Q: Which surface does the binder cover? The target is a bacterial HTH lysR-type domain-containing protein: MNKKLHIRSKIWIEDNRDRVVFGQGRLKILESIERNGSISAAARELRMSYRGVWGKIKATEERLGKKLLSRNVGGSSGGGSSGGGSSLTPFAMEIMKQFYRLRHDIQKDADTIFADLFSTHTKPDTFYNHKPGGGCNTLSGYSWCAR

The starting nanobody is: DVQLVESGGGLVQAGGSLRLSCAASGFTSDILFSYWGRQAPGKGREWVSGISERGTTTAYASSVKGRFTISRDNAKNTLYLQMNNLKPEDTALYYCVKVAIVRDPSYGYPSPVDYWGQGTQVTVSS

Structure prediction before any mutation:
């Protein structure tokens, strides 16, 4: 039997007071605002309350001291037809890009570490320990470590 | 082959206008956003203006707001920068950047990749 395992990671950024500054959830919010041009349209797409979306954005802005959104004059695409909309600031575009890179690079390193620590060769092991002394893996379902 | 080719730079007197173009080809990845940057002699790179992939959201550096307009033509796959009321301090090499999200099945998460044009020189004489 040949099983392949892989590792997944979940990351977010905190300030020095352990408050969430940015993460996957806020990334999805900014992506949705970019697609839709407004907080209320993003909230509908993400099935979140308007206050929930707004609160997460404001929390990040306050914790970073930088704006993520600027107000467009007019509607969701700009212009002057109906209520105001929102667009991403240059800072928002940059933090989204940096978070994509951070998430990708951490996952790449995690994959390498996982391959080094865990064999990709897997099969059911119905025997107890057969490994003599020396090199060890410390996880269940693989070789084991004498420690 | 991904290519970005800028054009429309040149020499112009203060108060004048130029329109820069950035023709893109060969992109098969999702574009997160596109922007114009500039680099004056002896200075670092400066972000100038950005636009969403759909063209519905734009943003500008404070130094150019009200004078520059970013736009795009999706049929021609071309990004534009209309520069009005040019000043000597606008003299720089102007370049377009597209930030693509490349999906590589080996890594599990998409990765941003910046694609840069070679740039077009804008020189504003006093």
């Amino acid at each position: 039997m040949n099983k392949k395992l892989h590792i997944r990671s979940k990351i977010w950024i905190e300030d020095n007071r352990d408050r969430v500054v940015f993460g996957q959830g806020r990334l999805k919010i900014l992506e949705s605002i970019e697609r839709n041009g407004s907080i209320s349209a993003a909230a509908r797409e993400l099935r979140m309350s308007y206050r929930g979306v707004w609160g997460k954005i404001k929390a990040t802005e306050e914790r970073l001291g930088k704006k993520l959104l600027s107000r467009n004059v007019g509607g969701s695409s700009g212009g002057g037809s109906s209520g105001g909309g929102s667009s991403l600031t240059p800072f928002a575009m940059e933090i989204m890009k940096q978070f994509y890179r951070l998430r990708h690079d951490i996952q790449k390193d995690a994959d390498t570490i996982f391959a080094d620590l865990f064999s990709t060769h897997t099969k059911p092991d119905t025997f107890y320990n057969h490994k003599p002394g020396g090199g060890c893996n410390t996880l269940s379902g693989y070789s084991w470590c004498a420690r | 082959d991904v290519q970005l080719v800028e054009s429309g730079g040149g020499l112009v007197q203060a108060g004048g206008s130029l329109r820069l173009s950035c023709a893109a080809s060969g992109f098969t990845s999702d574009i997160l956003f596109s922007y114009w940057g500039r680099q004056a002699p002896g200075k670092g790179r400066e972000w100038v203006s950005g636009i969403s992939e759909r063209g519905t959201t734009t943003a500008y550096a404070s130094s150019v707001k009200g004078r520059f307009t970013i736009s795009r033509d999706n049929a021609k796959n071309t990004l534009y920068l209309q520069m009005n009321n040019l000043k000597p301090e606008d003299t720089a090499l102007y370049y377009c950047v597209k930030v693509a999200i490349v999906r590589d099945p080996s890594y599990g998460y998409p990765s941003p990749v910046d694609y840069w044009g070679q740039g077009t020189q804008v020189t504003v004489s006093s």

A: It covers a mostly helical surface, chiefly the target's M93, K97, Y100 and H104, with E34 nearby. Numbering is sequential along each chain, not by an antibody scheme. Both the structures and each edit's effect on binding are computed, not measured.

Q: What about changing the binder's S to R at position 52, I to R at position 101 and P to Q at position 112?

A: S52 touches target E34, I101 meets target Y100, and P112 rests on target K97, Y100 and R101. The mutant is far less likely to bind, by the model, and has no reliable pose. Polar replacements may spoil the packing around Y100.

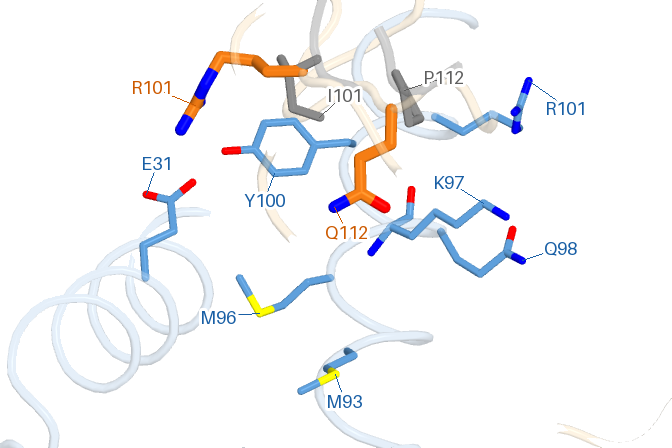
Edits at 101 and 112 overlaid on the earlier pose, old side chains gray and new orange, with target K97, Y100 and R101 in blue. Throughout, dashed lines are the polar contacts of just the one model drawn; only those that persist from model to model count as bonds in the text.

Q: And S to T at position 111 with D to E at position 114?

A: S111 touches target H104; D114 forms a salt bridge with target K97. This pair underperforms badly in silico. No dependable pose explains why such conservative edits cost so much.

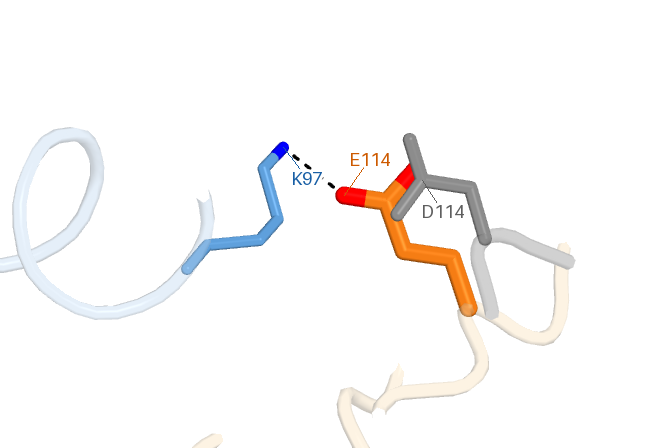
D to E at position 114, beside target K97.

Q: F to N at position 33 and P to I at position 110?

A: F33, in CDR1, lies against target M93 and K97; P110 grazes target Y100, R103 and H104. The mutant is inferior by the score, its placement uncertain. Losing the ring over M93 may contribute.

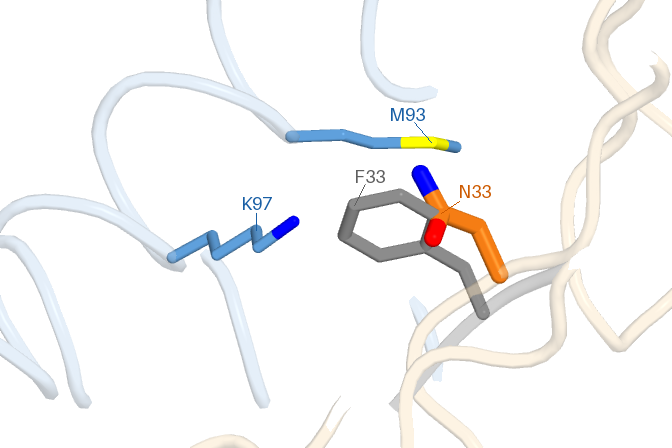
F to N at position 33, with target M93 and K97.

Q: Y to S at position 107?

A: This CDR3 tyrosine touches target H104 and hydrogen-bonds to target K108. The edit is computed to be favorable, making this mutant the incumbent, the design that later edits build on. Serine touches both residues and bonds to H104, perhaps because its shorter reach suits that histidine.

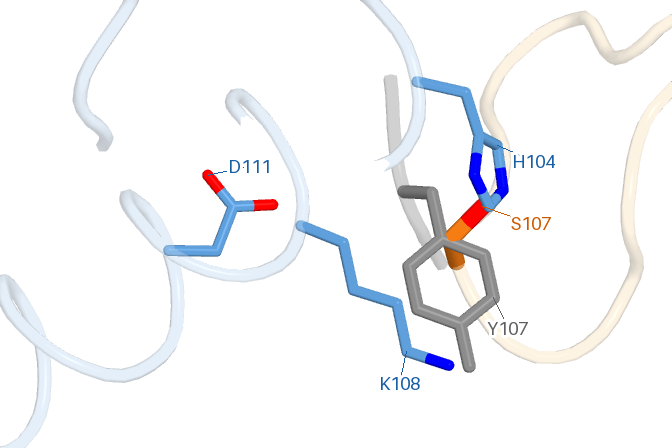
Y to S at position 107, with target H104 and K108.

Q: F to Y at position 33, E to R at position 53 and Y to L at position 109?

A: F33 now meets target E34, M93 and K97, E53 skims E34, and Y109 hydrogen-bonds to target Q107 and D111. The mutant outperforms the incumbent in silico, and all three edits stay. In a shifted pose, Y33 bonds to target E94, L109 lies along target R103, H104 and Q107, and R53 remains peripheral. The added hydroxyl and nonpolar packing may both help, but credit cannot be divided.

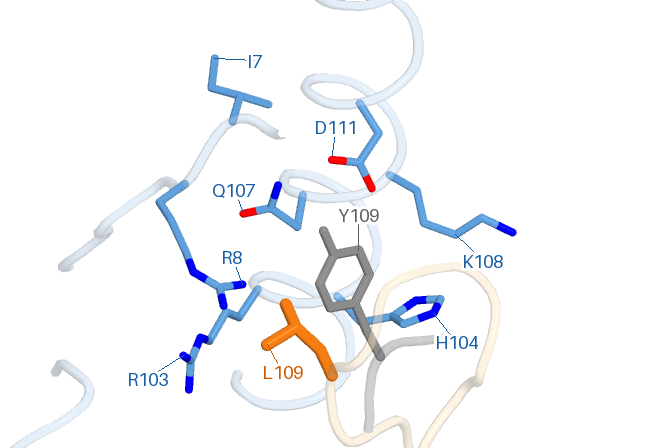
Y to L at position 109, with target R103, H104 and Q107.

Q: Y to R at position 33 and S to E at position 111?

A: Y33 engages target M93, E94 and K97; S111 touches target H104. The result is far inferior by the score, without a trustworthy pose. Arginine may be repelled by K97.

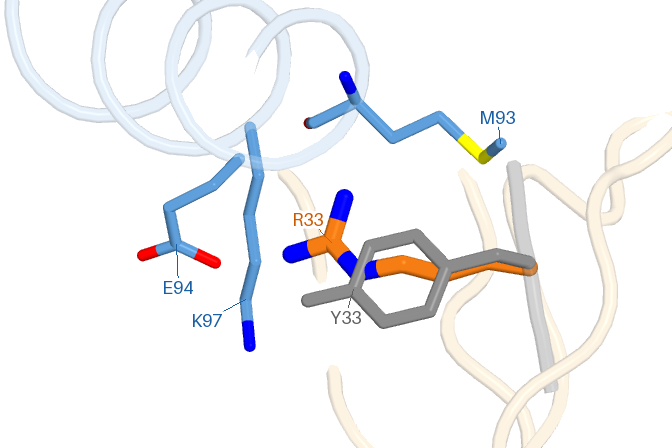
Y to R at position 33, overlaid on the earlier pose by target M93, E94 and K97.

Q: L to S at position 32 and P to Q at position 112?

A: L32 contacts target M96 and K97; P112 contacts target K97, Y100 and R101. These edits are computed to be strongly unfavorable. The pose is unresolved, but both plausibly remove nonpolar cover from K97's carbon chain.

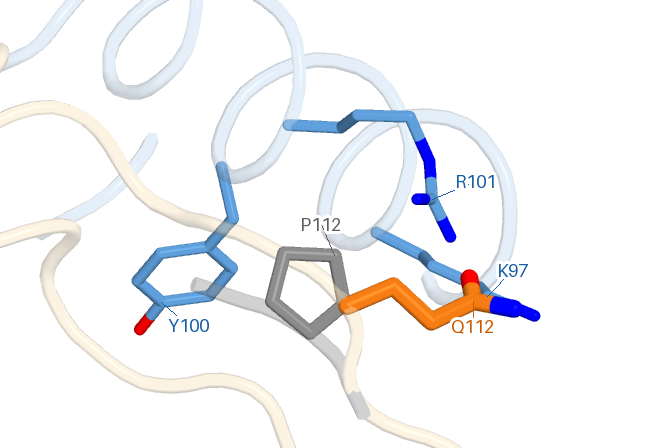
P to Q at position 112, overlaid on the earlier pose by target K97, Y100 and R101.

Q: P to G at position 110 and S to Y at position 111?

A: P110 now rests on target Y100, and S111 on target H104. By the model, this mutant is more likely to bind, and it becomes the incumbent. G110 hardly reaches Y100, Y111 lies against H104, and the binder's S106 backbone gains a hydrogen bond to target R8. Glycine may let the loop settle while tyrosine offers histidine a broader face.

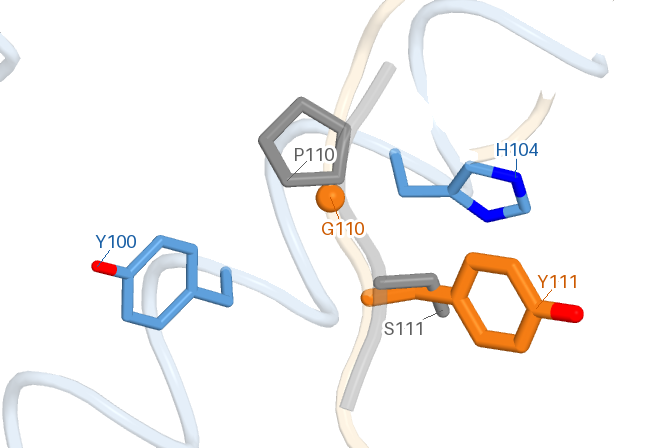
Edits at 110 and 111, with target Y100 and H104.

Q: Y to L at position 33, I to V at position 101 and D to Y at position 114?

A: Y33 covers target M93 and K97 and bonds to E94, I101 touches target Y100, and D114 pairs with K97. In silico, the mutant underperforms by a wide margin. No clear pose emerges, but losing both the hydroxyl and the charge opposite K97 could explain it.

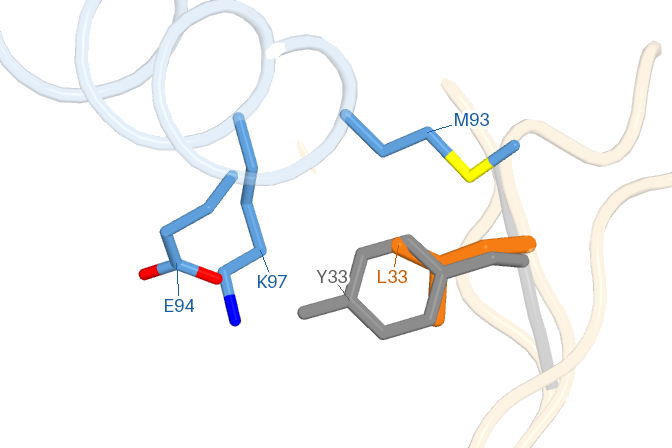
Y to L at position 33, with target M93, E94 and K97.

Q: S to Y at position 107 and G to P at position 110?

A: Both contacts are now light, S107 near target R8, H104 and Q107, and G110 near target Y100, R103 and H104. The mutant underperforms in silico. Proline regains Y100, but hydrogen bonds from binder D104 to target H104 and binder S106 to target R8 disappear, suggesting that the loop fits less well.

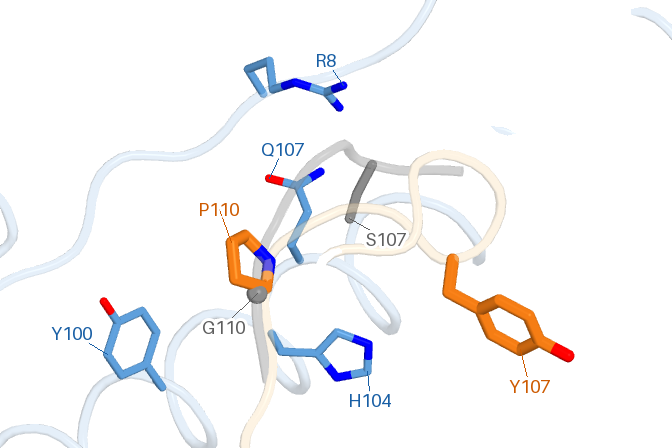
Edits at 107 and 110, with target R8, Y100 and H104.

Q: Y to W at position 33, S to N at position 52 and G to L at position 110?

A: Y33 meets target M93, E94 and K97, S52 now touches M93, and G110 skims target Y100. The combination is computed to be unfavorable. N52 bonds to target E34 and L110 reaches Y100, but W33 lies on target P90 and M93, giving up E94 and K97. That loss may outweigh the gains.

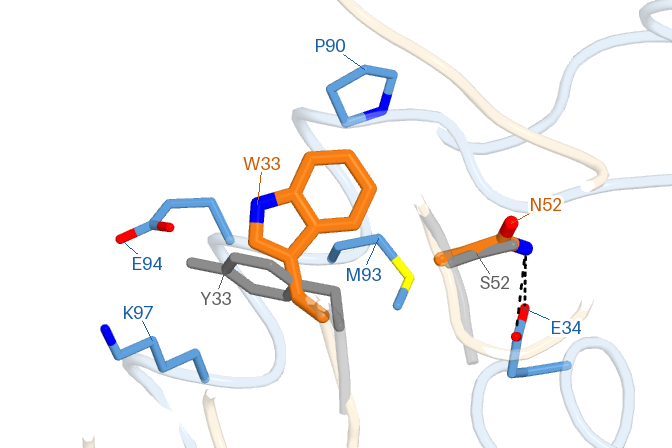
Edits at 33 and 52, with target E34, P90, M93, E94 and K97.

Q: S to T at position 52, G to I at position 55 and V to S at position 99?

A: S52 sits on target M93 and V99 on target K97; G55 has no lasting contact. By the score, this mutant is far inferior. The pose moves: T52 bonds to target E34, I55 finds no partner, and binder S99 and Y33 lose their packing against K97, a plausible cause.

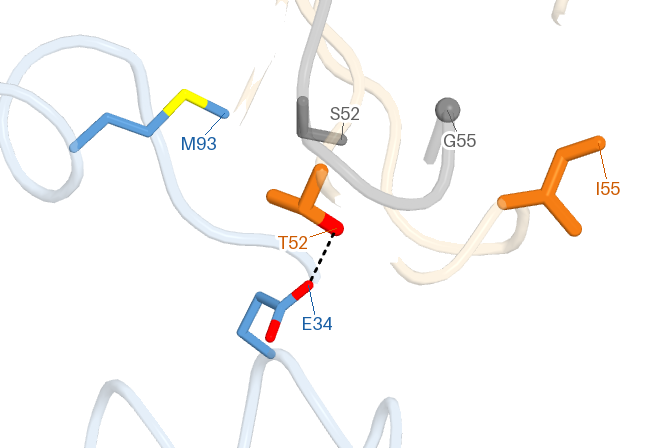
Edits at 52 and 55, with target E34 and M93.

Q: And V to S at position 99 alone?

A: Valine lies against target K97. The single edit makes the design much less likely to bind, by the model. Serine still touches K97 and even hydrogen-bonds to it, while binder S106 loses its bond to target R8. This spot appears to need nonpolar bulk more than a polar partner.

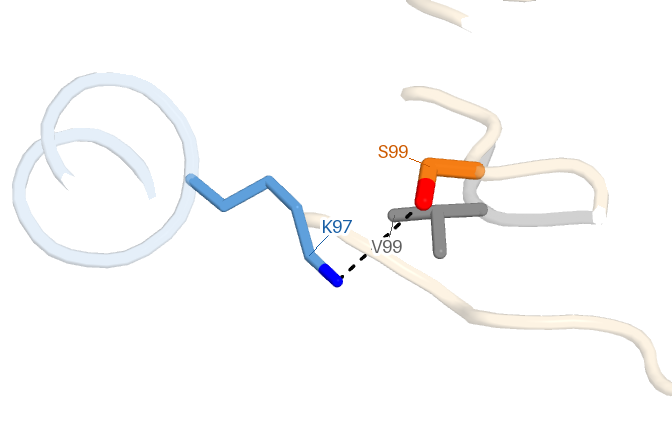
V to S at position 99, beside target K97.

Q: G to A at position 55, I to P at position 101 and L to I at position 109?

A: G55 has no steady partner, I101 meets target Y100, and L109 spans target R103, H104 and Q107. The mutant underperforms heavily in silico and cannot be placed reliably. Proline might distort CDR3.

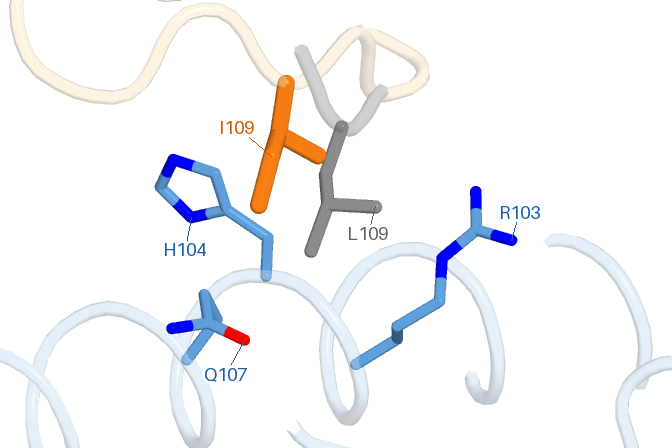
L to I at position 109, with target R103, H104 and Q107.

Q: R to Y at position 53, G to F at position 110 and P to F at position 112?

A: R53 brushes target E34, G110 grazes target Y100, R103 and H104, and P112 nestles against target K97, Y100 and R101. Together the edits are computed to be very unfavorable. The pose is uncertain, though two new rings could crowd Y100.

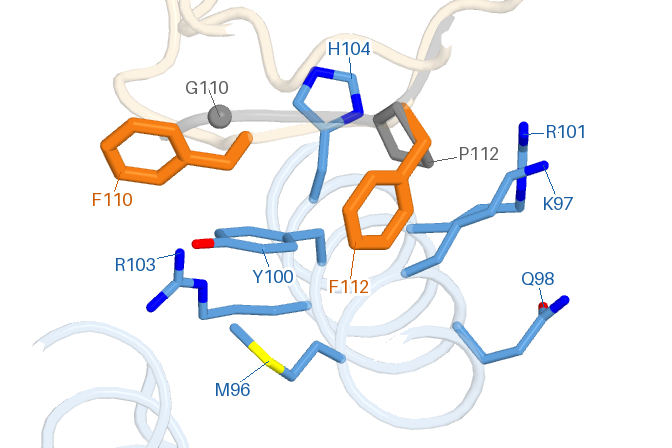
Edits at 110 and 112, overlaid on the earlier pose by target K97, Y100, R101 and H104.

Q: S to K at position 52, S to L at position 107 and G to S at position 110?

A: S52 contacts target M93; the others lightly touch the area around target H104. This mutant is far inferior by the score. With no dependable pose, the cause is unclear, although lysine may be too long beside M93.

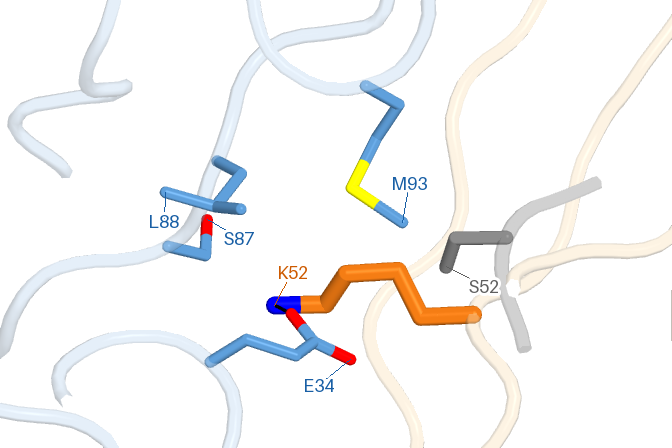
S to K at position 52, with target E34, L88 and M93.

Q: S to Y at position 52 and L to F at position 109?

A: S52 rests on target M93, and L109 on target R103, H104 and Q107. By the model, binding is far less likely. F109 keeps those partners, but Y52 meets target E34 and L88 instead of M93, and the bond to target R8 is lost. The larger side chains may force the accompanying shift in pose.

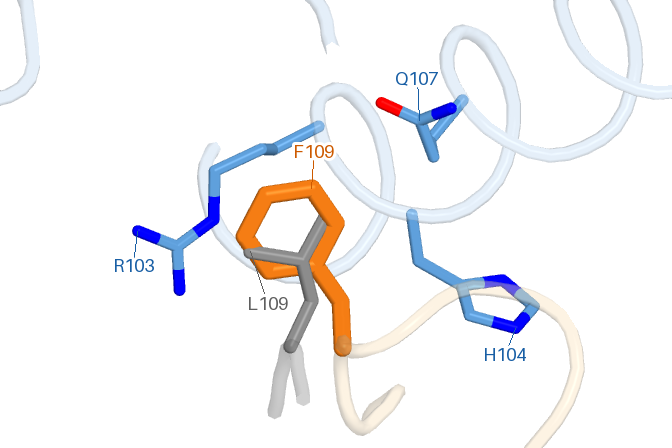
L to F at position 109, with target R103, H104 and Q107.

Q: G to K at position 55, Y to H at position 111 and P to N at position 112?

A: G55 lacks a steady contact, Y111 covers target H104, and P112 meets target K97, Y100 and R101. The mutant greatly underperforms the incumbent in silico, with its pose unresolved. Proline's packing or rigidity may be missed, though no mutant changes it alone.

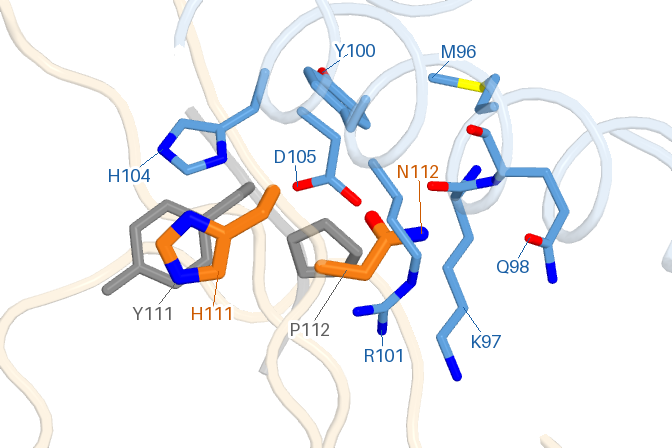
Edits at 111 and 112, overlaid on the earlier pose by target K97, Y100, R101 and H104.

Q: Which design is best overall?

A: The incumbent, carrying Y33, R53, S107, L109, G110 and Y111, is far superior to the start by the score and has a confidently predicted interface: DVQLVESGGGLVQAGGSLRLSCAASGFTSDILYSYWGRQAPGKGREWVSGISRRGTTTAYASSVKGRFTISRDNAKNTLYLQMNNLKPEDTALYYCVKVAIVRDPSSGLGYPVDYWGQGTQVTVSS

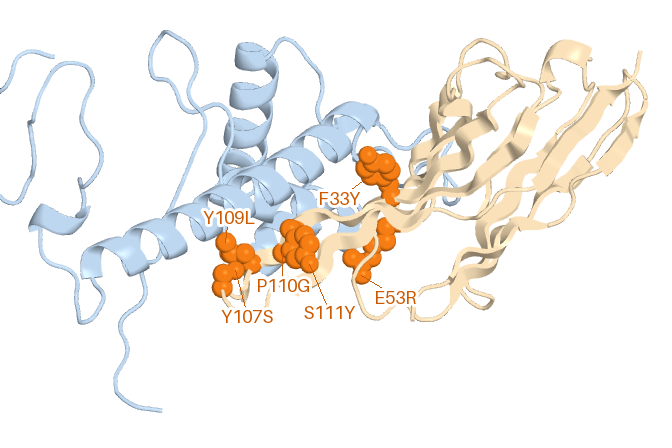
The final complex, target pale blue and binder pale orange, with side chains that differ from the start as orange spheres.

Q: What does this target want from a binder?

A: The predictions favor surrounding target K97 with packing from binder L32, Y33, V99 and P112, while D114 answers its charge. Tyrosine suits position 33, apparently by covering target M93 and bonding to E94. Further along, they favor nonpolar I101 on target Y100, and L109 and an aromatic Y111 around target H104, with small residues at binder positions 107 and 110.

They disfavor serine at 99, tyrosine at 107, and mutants that enlarge S52 or replace Y33, I101, P112 or D114. Only positions 99 and 107 are edited alone, so the other preferences are inferred from combined edits.